# Mutational analysis of a minibinder against phosphoglycolate phosphatase

Target, phosphoglycolate phosphatase from Lentisphaerota: MIDLHSPQAFIFDLDGTLVDSEKFHVQALAQTMRELAGYELTPDDIEAFKGNTSRDLATRLAHRHGWALDIERVVQRKFELVYEVFRTEPFAGVCEFLQHWRGKTRFAVASNSPTHFVERVLRDLAVLDAVEVVCTVDDVTHRKPDPEMLHLVLDRLGLLAEQTLVFEDSLLGVQAALAANCPVVIVDTPASIEAGEPPAGLPTASWPELIAASSPR

Starting design, a 63-residue minibinder: MTNEEKFKRYLELFDKFYDEGNITKEEMGEALDLYYDLSKTLEDEEQKKILIEKMDMMLNMPF

Modelled complex:
Amino acid sequence: MIDLHSPQAFIFDLDGTLVDSEKFHVQALAQTMRELAGYELTPDDIEAFKGNTSRDLATRLAHRHGWALDIERVVQRKFELVYEVFRTEPFAGVCEFLQHWRGKTRFAVASNSPTHFVERVLRDLAVLDAVEVVCTVDDVTHRKPDPEMLHLVLDRLGLLAEQTLVFEDSLLGVQAALAANCPVVIVDTPASIEAGEPPAGLPTASWPELIAASSPR
Amino acid sequence: MTNEEKFKRYLELFDKFYDEGNITKEEMGEALDLYYDLSKTLEDEEQKKILIEKMDMMLNMPF
């Protein structure tokens, strides 16, 4: 049972937790492979992409199929396409959750993405003004999984780790939260932890489940 | 432009995208063209490592 009412602040991860960024990268890679190789990515190819770079996947495919594929052209073209199509797309339930808690608890964001991007996304979600603290890769020497970012968030909020709740989808983010002694909930999204199982005993919830847990007691 | 000048320009454009958030569409196109050109022509191993690292940083970001 997830306790959303005791924490004095929510600390959100961004990519894979609040917003679905991965699908645009998959779309761009799929189009690139159609254009440069005449190849339609299979569901198995897309699954293998998780945890790998576009360069790695294209290299593996070219080797497997014996293609004379220009990998640097794939990299260039894939980036052009993702840059053209990317938009802020919250996971289902995120906006409802944020609207419910806005003004009721304090919000912070801790992200391995640069500040200008994080602020653009929060602006697109119409919640930038509700986020008291934004800490990013620009604010720290060591990004997640190092706890530095969460320590900085706690310092700026003036809170103890146990007074907060971290929302994360990735193993790196969960590791940062554990190292900072912050309670953490693993948010179950399509982007959730790809490389293994989370440590036993950590709560996991979907956004619909988090919304249901938001009802007053 | 020499490869040294192209590499310096690529880094300037990378900073406009990654650090400043003020790159234009035309400048992004220039950055990507410089990337591809330098990926084929740059011989300095340290500069080539940096070239690829910066591109991989861009590839791993949402926008």
């Amino acid at each position: 049972m997830i306790d959303l009412h005791s924490p004095q602040a929510f600390i959100f991860d961004l990519d894979g937790t609040l917003v679905d960024s991965e699908k645009f990268h998959v779309q761009a890679l799929a189009q690139t492979m159609r254009e440069l190789a005449g190849y339609e990515l299979t569901p198995d190819d897309i699954e293998a992409f998780k945890g790998n770079t576009s360069r790695d996947l294209a290299t593996r495919l070219a080797h497997r199929h014996g293609w004379a594929l220009d990998i640097e052209r794939v990299v260039q073209r894939k980036f052009e396409l993702v840059y053209e199509v990317f938009r802020t797309e919250p996971f289902a339930g995120v906006c409802e959750f944020l609207q419910h808690w806005r003004g009721k608890t304090r919000f912070a964001v801790a992200s391995n993405s640069p500040t200008h991007f994080v602020e653009r996304v929060l602006r697109d979600l119409a919640v930038l003004d509700a986020v008291e603290v934004v800490c990013t890769v620009d604010d720290v020497t060591h990004r997640k999984p190092d706890p530095e970012m969460l320590h900085l968030v706690l310092d700026r909020l003036g809170l103890l780790a146990e007074q907060t709740l971290v929302f994360e989808d990735s193993l790196l983010g969960v590791q940062a939260a554990l190292a900072a002694n912050c309670p953490v909930v693993i948010v179950d999204t399509p982007a959730s932890i790809e490389a293994g199982e989370p440590p036993a005993g950590l709560p996991t919830a979907s956004w619909p489940e988090l919304i249901a847990a938001s009802s007053p007691r | 432009m020499t490869n040294e000048e192209k590499f310096k320009r690529y880094l300037e454009l990378f900073d406009k995208f990654y650090d400043e958030g003020n790159i234009t569409k035309e400048e992004m196109g220039e950055a990507l063209d410089l990337y591809y050109d330098l990926s084929k022509t740059l011989e300095d191993e340290e500069q080539k490592k940096i070239l690829i690292e910066k591109m991989d940083m861009m590839l791993n970001m949402p926008f």

The site centred on a target helix carrying Glu72, Val75, Gln76, Lys78, Phe79 and Tyr83. It was flanked by a polar patch at Thr53, Ser54 and Arg55 and by a surface formed by Pro114, His116 and Phe117. The binder engaged this site through three helices and a C-terminal loop.

All structures and outcomes described here are computed predictions, untested by experiment. Each mutant of the binder was built from, and compared with, the best design so far, termed the reference.

## 1. I52Y

The takeaway for I52Y was that predicted binding deteriorated. In binder helix 3, Ile52 had only grazed target Arg55, whereas the larger tyrosine lay against both Arg55 and Glu72. The binder's C-terminal loop also gained contacts, so the contact changes did not explain the decline.

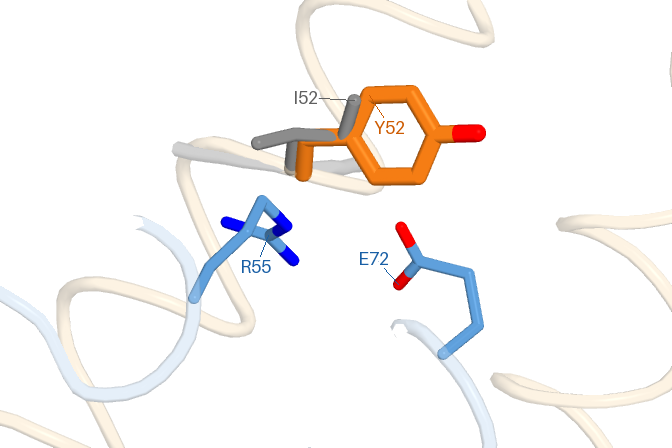
I52Y beside target Arg55 and Glu72, with the old side chain in gray, the new one in orange and target residues in blue. Here and below, any dashes link polar atoms that lie close in one sampled model; the description keeps to bonds found in a majority of the models.

## 2. F17Y+D19N+M28F

The binder bearing F17Y+D19N+M28F was predicted to stick to the target far less well than the reference. In helix 1, Tyr17 kept a backbone hydrogen bond to target His116 but lost the phenylalanine's packing against Phe79 and Tyr83. D19N removed a negative charge near target Asp138, and binder Phe28 kept the methionine's partners, Phe79 and Tyr83. The lost aromatic packing may have contributed, but no mutation was tested alone.

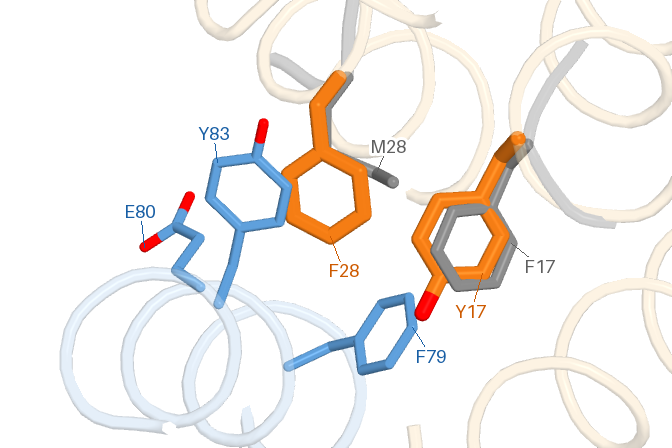
F17Y and M28F with target Phe79, Glu80 and Tyr83.

## 3. M55I

The computed binding verdict on M55I was a large decline. In binder helix 3, Met55 had touched target Val75 and Phe79, but isoleucine reached only Val75. Binder Phe63 also lost Phe79, and Phe17 lost target Tyr83, although new contacts formed elsewhere. In this setting, the shorter, branched side chain probably left the hydrophobic patch less well covered.

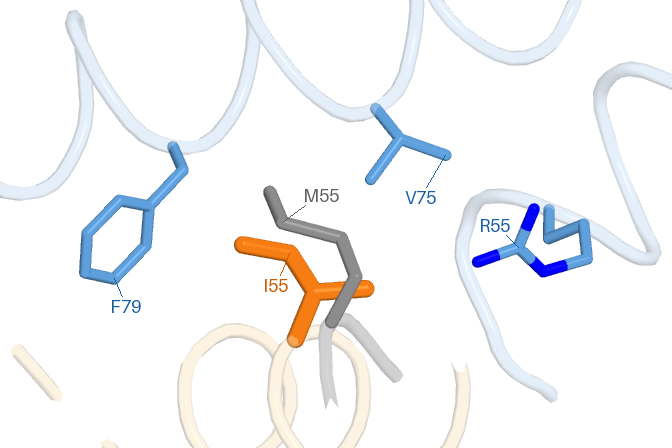
M55I with target Arg55, Val75 and Phe79.

## 4. E20D

For E20D, the upshot was a sharp deterioration in predicted binding. The mutation shortened an acidic side chain in binder helix 1 while preserving its charge. Both residues made only marginal contact with target His116, leaving the loss unexplained.

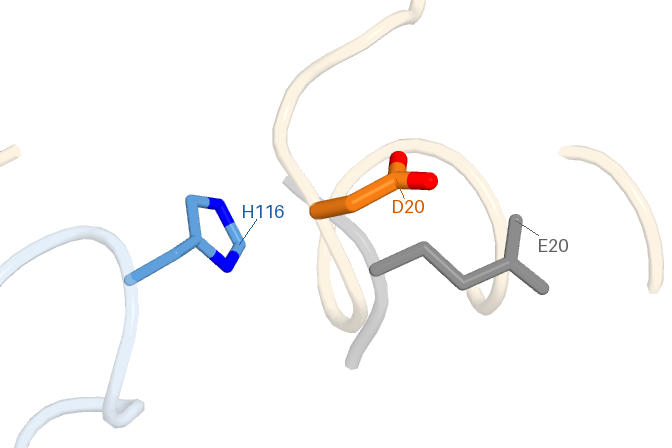
E20D with target His116.

## 5. D33N+I52Y+L59D

With D33N+I52Y+L59D, the binder was expected to hold the target far more tightly than the reference did. In the binder's loop, Leu59 had rested against target Val75 and Phe79. Asp59 instead formed a salt bridge with target Lys78 and hydrogen bonds to the side chain and backbone of Ser54. Binder Asn33 turned a marginal contact with target Gln76 into a hydrogen bond, and Tyr52 again met Arg55 and Glu72.

A carboxylate suits a site offering a positive charge and hydrogen-bond donors, making Asp59 a plausible contributor. I52Y had been unfavorable alone, which suggested that the gain required at least one of the other mutations, but their effects were not separated. This mutant became the reference.

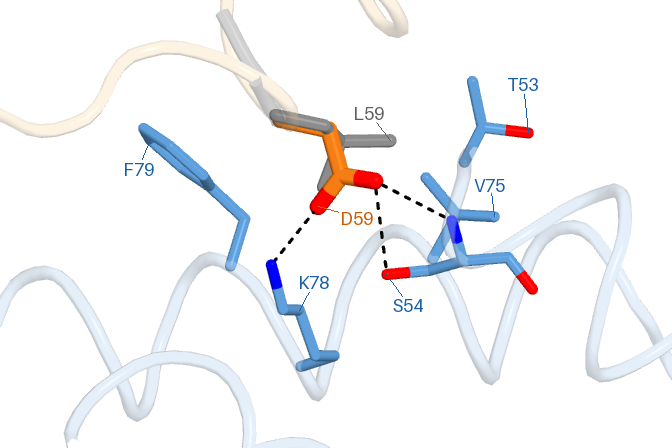
L59D with target Thr53, Ser54, Val75, Lys78 and Phe79.

## 6. Y35R

The verdict on Y35R was much weaker modelled binding. In binder helix 2, Tyr35 had hydrogen-bonded to target Arg55 and Glu72 while lying against Glu72 and Val75. The mutant could not be placed reliably on the target. Although arginine could in principle pair with Glu72, removing the ring and bringing a positive charge near Arg55 may have cost more.

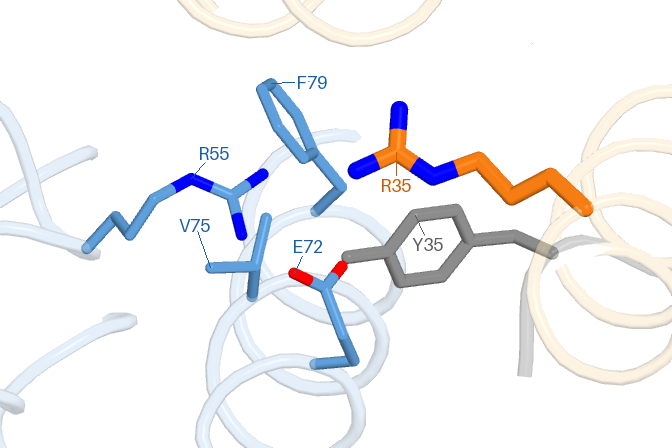
Y35R with target Arg55, Glu72, Val75 and Phe79.

## 7. M55I

The takeaway for M55I, now made in the triple mutant, was that predicted binding improved. This time binder Ile55 retained the methionine's contacts with both target Val75 and Phe79. Binder Lys25 gained packing and a backbone hydrogen bond with target Tyr83, and Tyr52 gained a hydrogen bond to Glu72. Meanwhile, binder Phe17 lost Phe79 and Tyr83, and Met28 lost Phe79.

The same mutation thus had opposite effects in two backgrounds, perhaps because the intervening changes seated helix 3 so that isoleucine could reach Phe79. M55I was carried forward in the new reference.

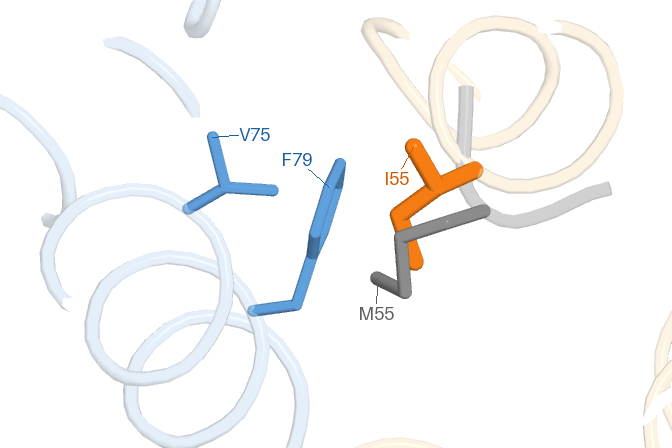
M55I with target Val75 and Phe79.

## 8. K25F

The binder carrying K25F was predicted to stick less well than the reference. In helix 2, Phe25 still lay against target Tyr83 but lacked the backbone hydrogen bond seen with lysine. Pairing the aromatic rings apparently did not compensate for that loss.

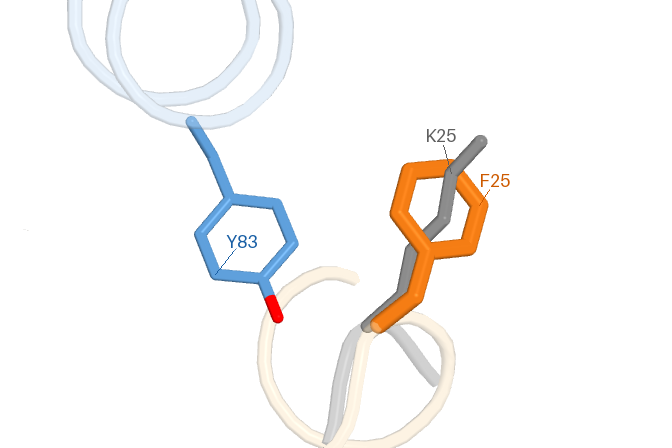
K25F with target Tyr83.

## 9. D56A

For D56A, the computed verdict was essentially steady binding. In binder helix 3, Asp56 had contacted target Thr53 and formed a salt bridge with Arg55. Alanine merely brushed Thr53, and the hydrogen bond from binder Tyr52 to target Glu72 also disappeared. These polar interactions may have added little net stability, as is common when water competes for them. The reference kept Asp56.

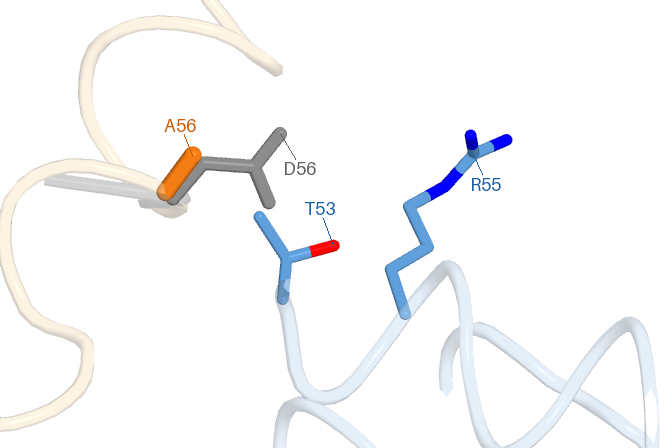
D56A with target Thr53 and Arg55.

## 10. M58L

The upshot of M58L was a deterioration in predicted binding. Both methionine and leucine at this helix 3 position touched target Phe79, and binder Lys25 gained a salt bridge with target Glu84. The contacts offered no clear cause, although the flexible methionine may have fitted the ring better.

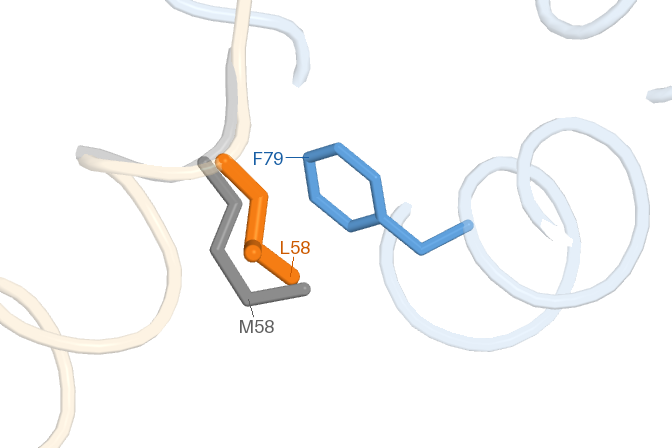
M58L with target Phe79.

## 11. Y18L+S39K+N60Y

The binder bearing Y18L+S39K+N60Y was expected to attach far more weakly than the reference. Binder Tyr18 had contacted target Pro114, Ser39 had sat against Glu72, and Asn60 had met Glu22. Tyr18 and Asn60 had also made backbone hydrogen bonds to target His116 and His25, respectively. No dependable binding geometry emerged for the mutant, and this comparison alone could not assign the loss to any one mutation.

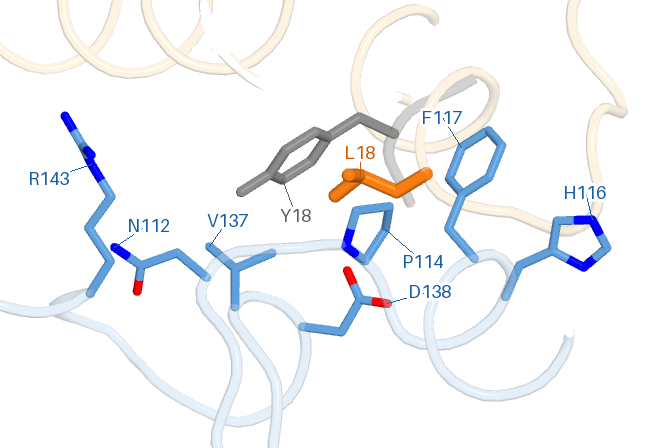
Y18L with nearby target residues, including Pro114, His116 and Phe117.

## 12. P62M

The modelled binding verdict on P62M was little change. In the binder's loop, Pro62 had touched target Asp15, Phe86 and Phe117. Methionine kept these partners and extended to Leu14 and Val121. The extra hydrophobic contact may have been offset by losing proline's rigidity. The reference kept Pro62.

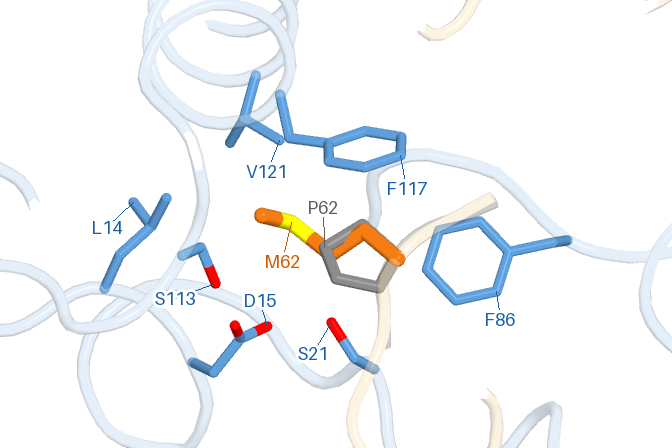
P62M with target residues including Leu14, Asp15, Phe86, Phe117 and Val121.

## 13. S39K

The takeaway for S39K alone was that predicted binding deteriorated severely. The small Ser39 of binder helix 2 had rested against target Glu72, and the lysine mutant had no reliable placement. Although target Asp70 and Glu72 offered complementary charge, there was probably too little room for a long side chain. S39K could therefore have been sufficient to cause the loss in mutant 11.

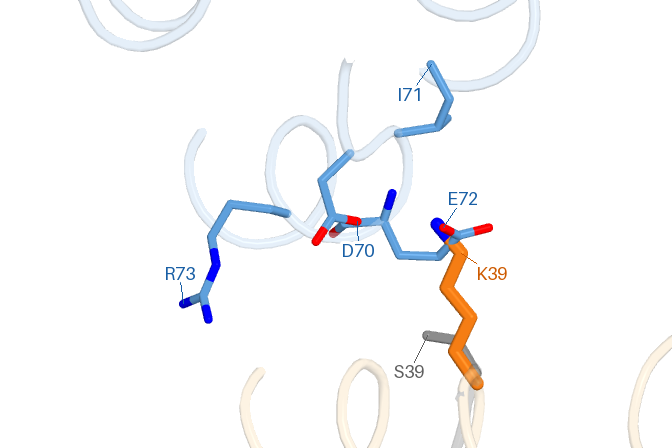
S39K, overlaid on the reference's pose, with target Asp70, Ile71, Glu72 and Arg73.

## 14. Y36W+Y52F+P62T

With Y36W+Y52F+P62T, the binder was predicted to hold the target less well than the reference did. Binder Trp36 kept a hydrogen bond to target Asp70 but lost its packing there. Binder Phe52 stayed against target Arg55 but, lacking a hydroxyl, no longer bonded to Glu72. Binder Thr62 exchanged packing against target Asp15 for a backbone hydrogen bond and added Val121.

Elsewhere, binder Tyr18 lost target Pro114 and His116, and Lys25 lost its hydrogen bond to Tyr83. These scattered losses may explain the decline, but could not be traced to a single mutation.

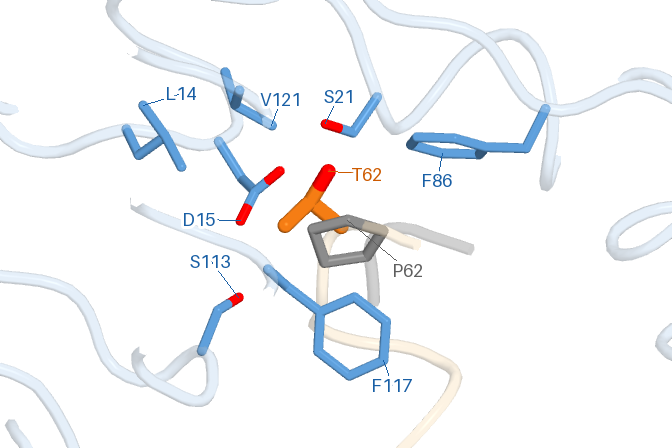
P62T with target residues including Asp15, Phe86, Phe117 and Val121.

## 15. S39A+I55K+D59E

The verdict on S39A+I55K+D59E was far weaker predicted binding, with no trustworthy bound arrangement. S39A removed a hydroxyl beside target Glu72. I55K put a charge where isoleucine had met the hydrophobic target residues Val75 and Phe79. D59E lengthened the side chain that had bonded to target Ser54 and Lys78. A buried charge or disturbed hydrogen-bond geometry could have been responsible, but neither was isolated.

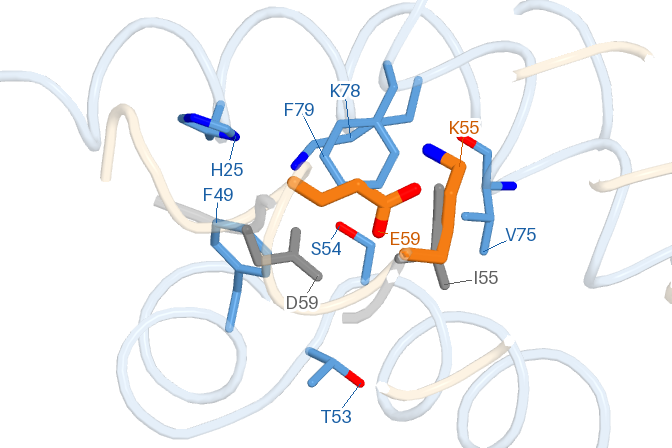
D59E and I55K, overlaid on the reference's pose, with target residues including Ser54, Val75, Lys78 and Phe79.

## Final design and target preferences

The best design was mutant 7, carrying D33N+I52Y+M55I+L59D. It was predicted to bind far better than the starting design, and its interface was modelled with confidence.

Final sequence: MTNEEKFKRYLELFDKFYDEGNITKEEMGEALNLYYDLSKTLEDEEQKKILYEKIDMMDNMPF

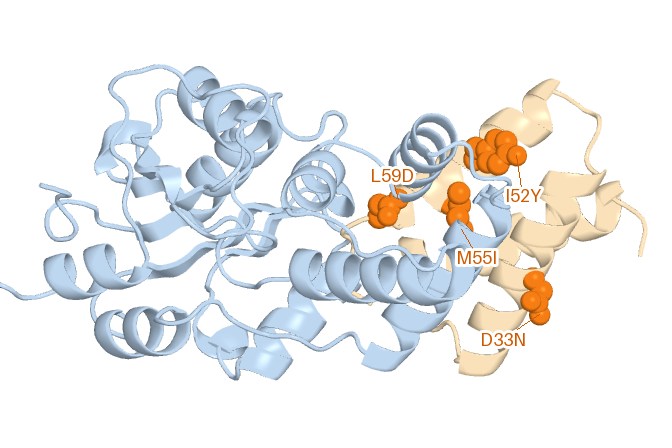
The final complex, with the target in pale blue, the binder in pale orange and side chains that differ from the start as orange spheres.

The predictions favored hydrophobic coverage of target Val75, Phe79 and Tyr83, supplied by binder Met28, Leu32, Ile55, Met58 and Phe63. Methionine was preferred to leucine at position 58, while isoleucine at 55 helped only alongside D33N+I52Y+L59D. Around this core, they favored a set of polar partners introduced together: binder Asp59 for target Ser54 and Lys78, Asn33 for Gln76, and Tyr52 for Arg55 and Glu72.

They also favored keeping the binder's aromatic Tyr35, small Ser39, Lys25 and, for unclear reasons, Glu20. Alanine at 56 and methionine at 62 were tolerated without benefit. The predictions argued against long, positively charged side chains at 35 and 39 and, less directly, against a charge at 55.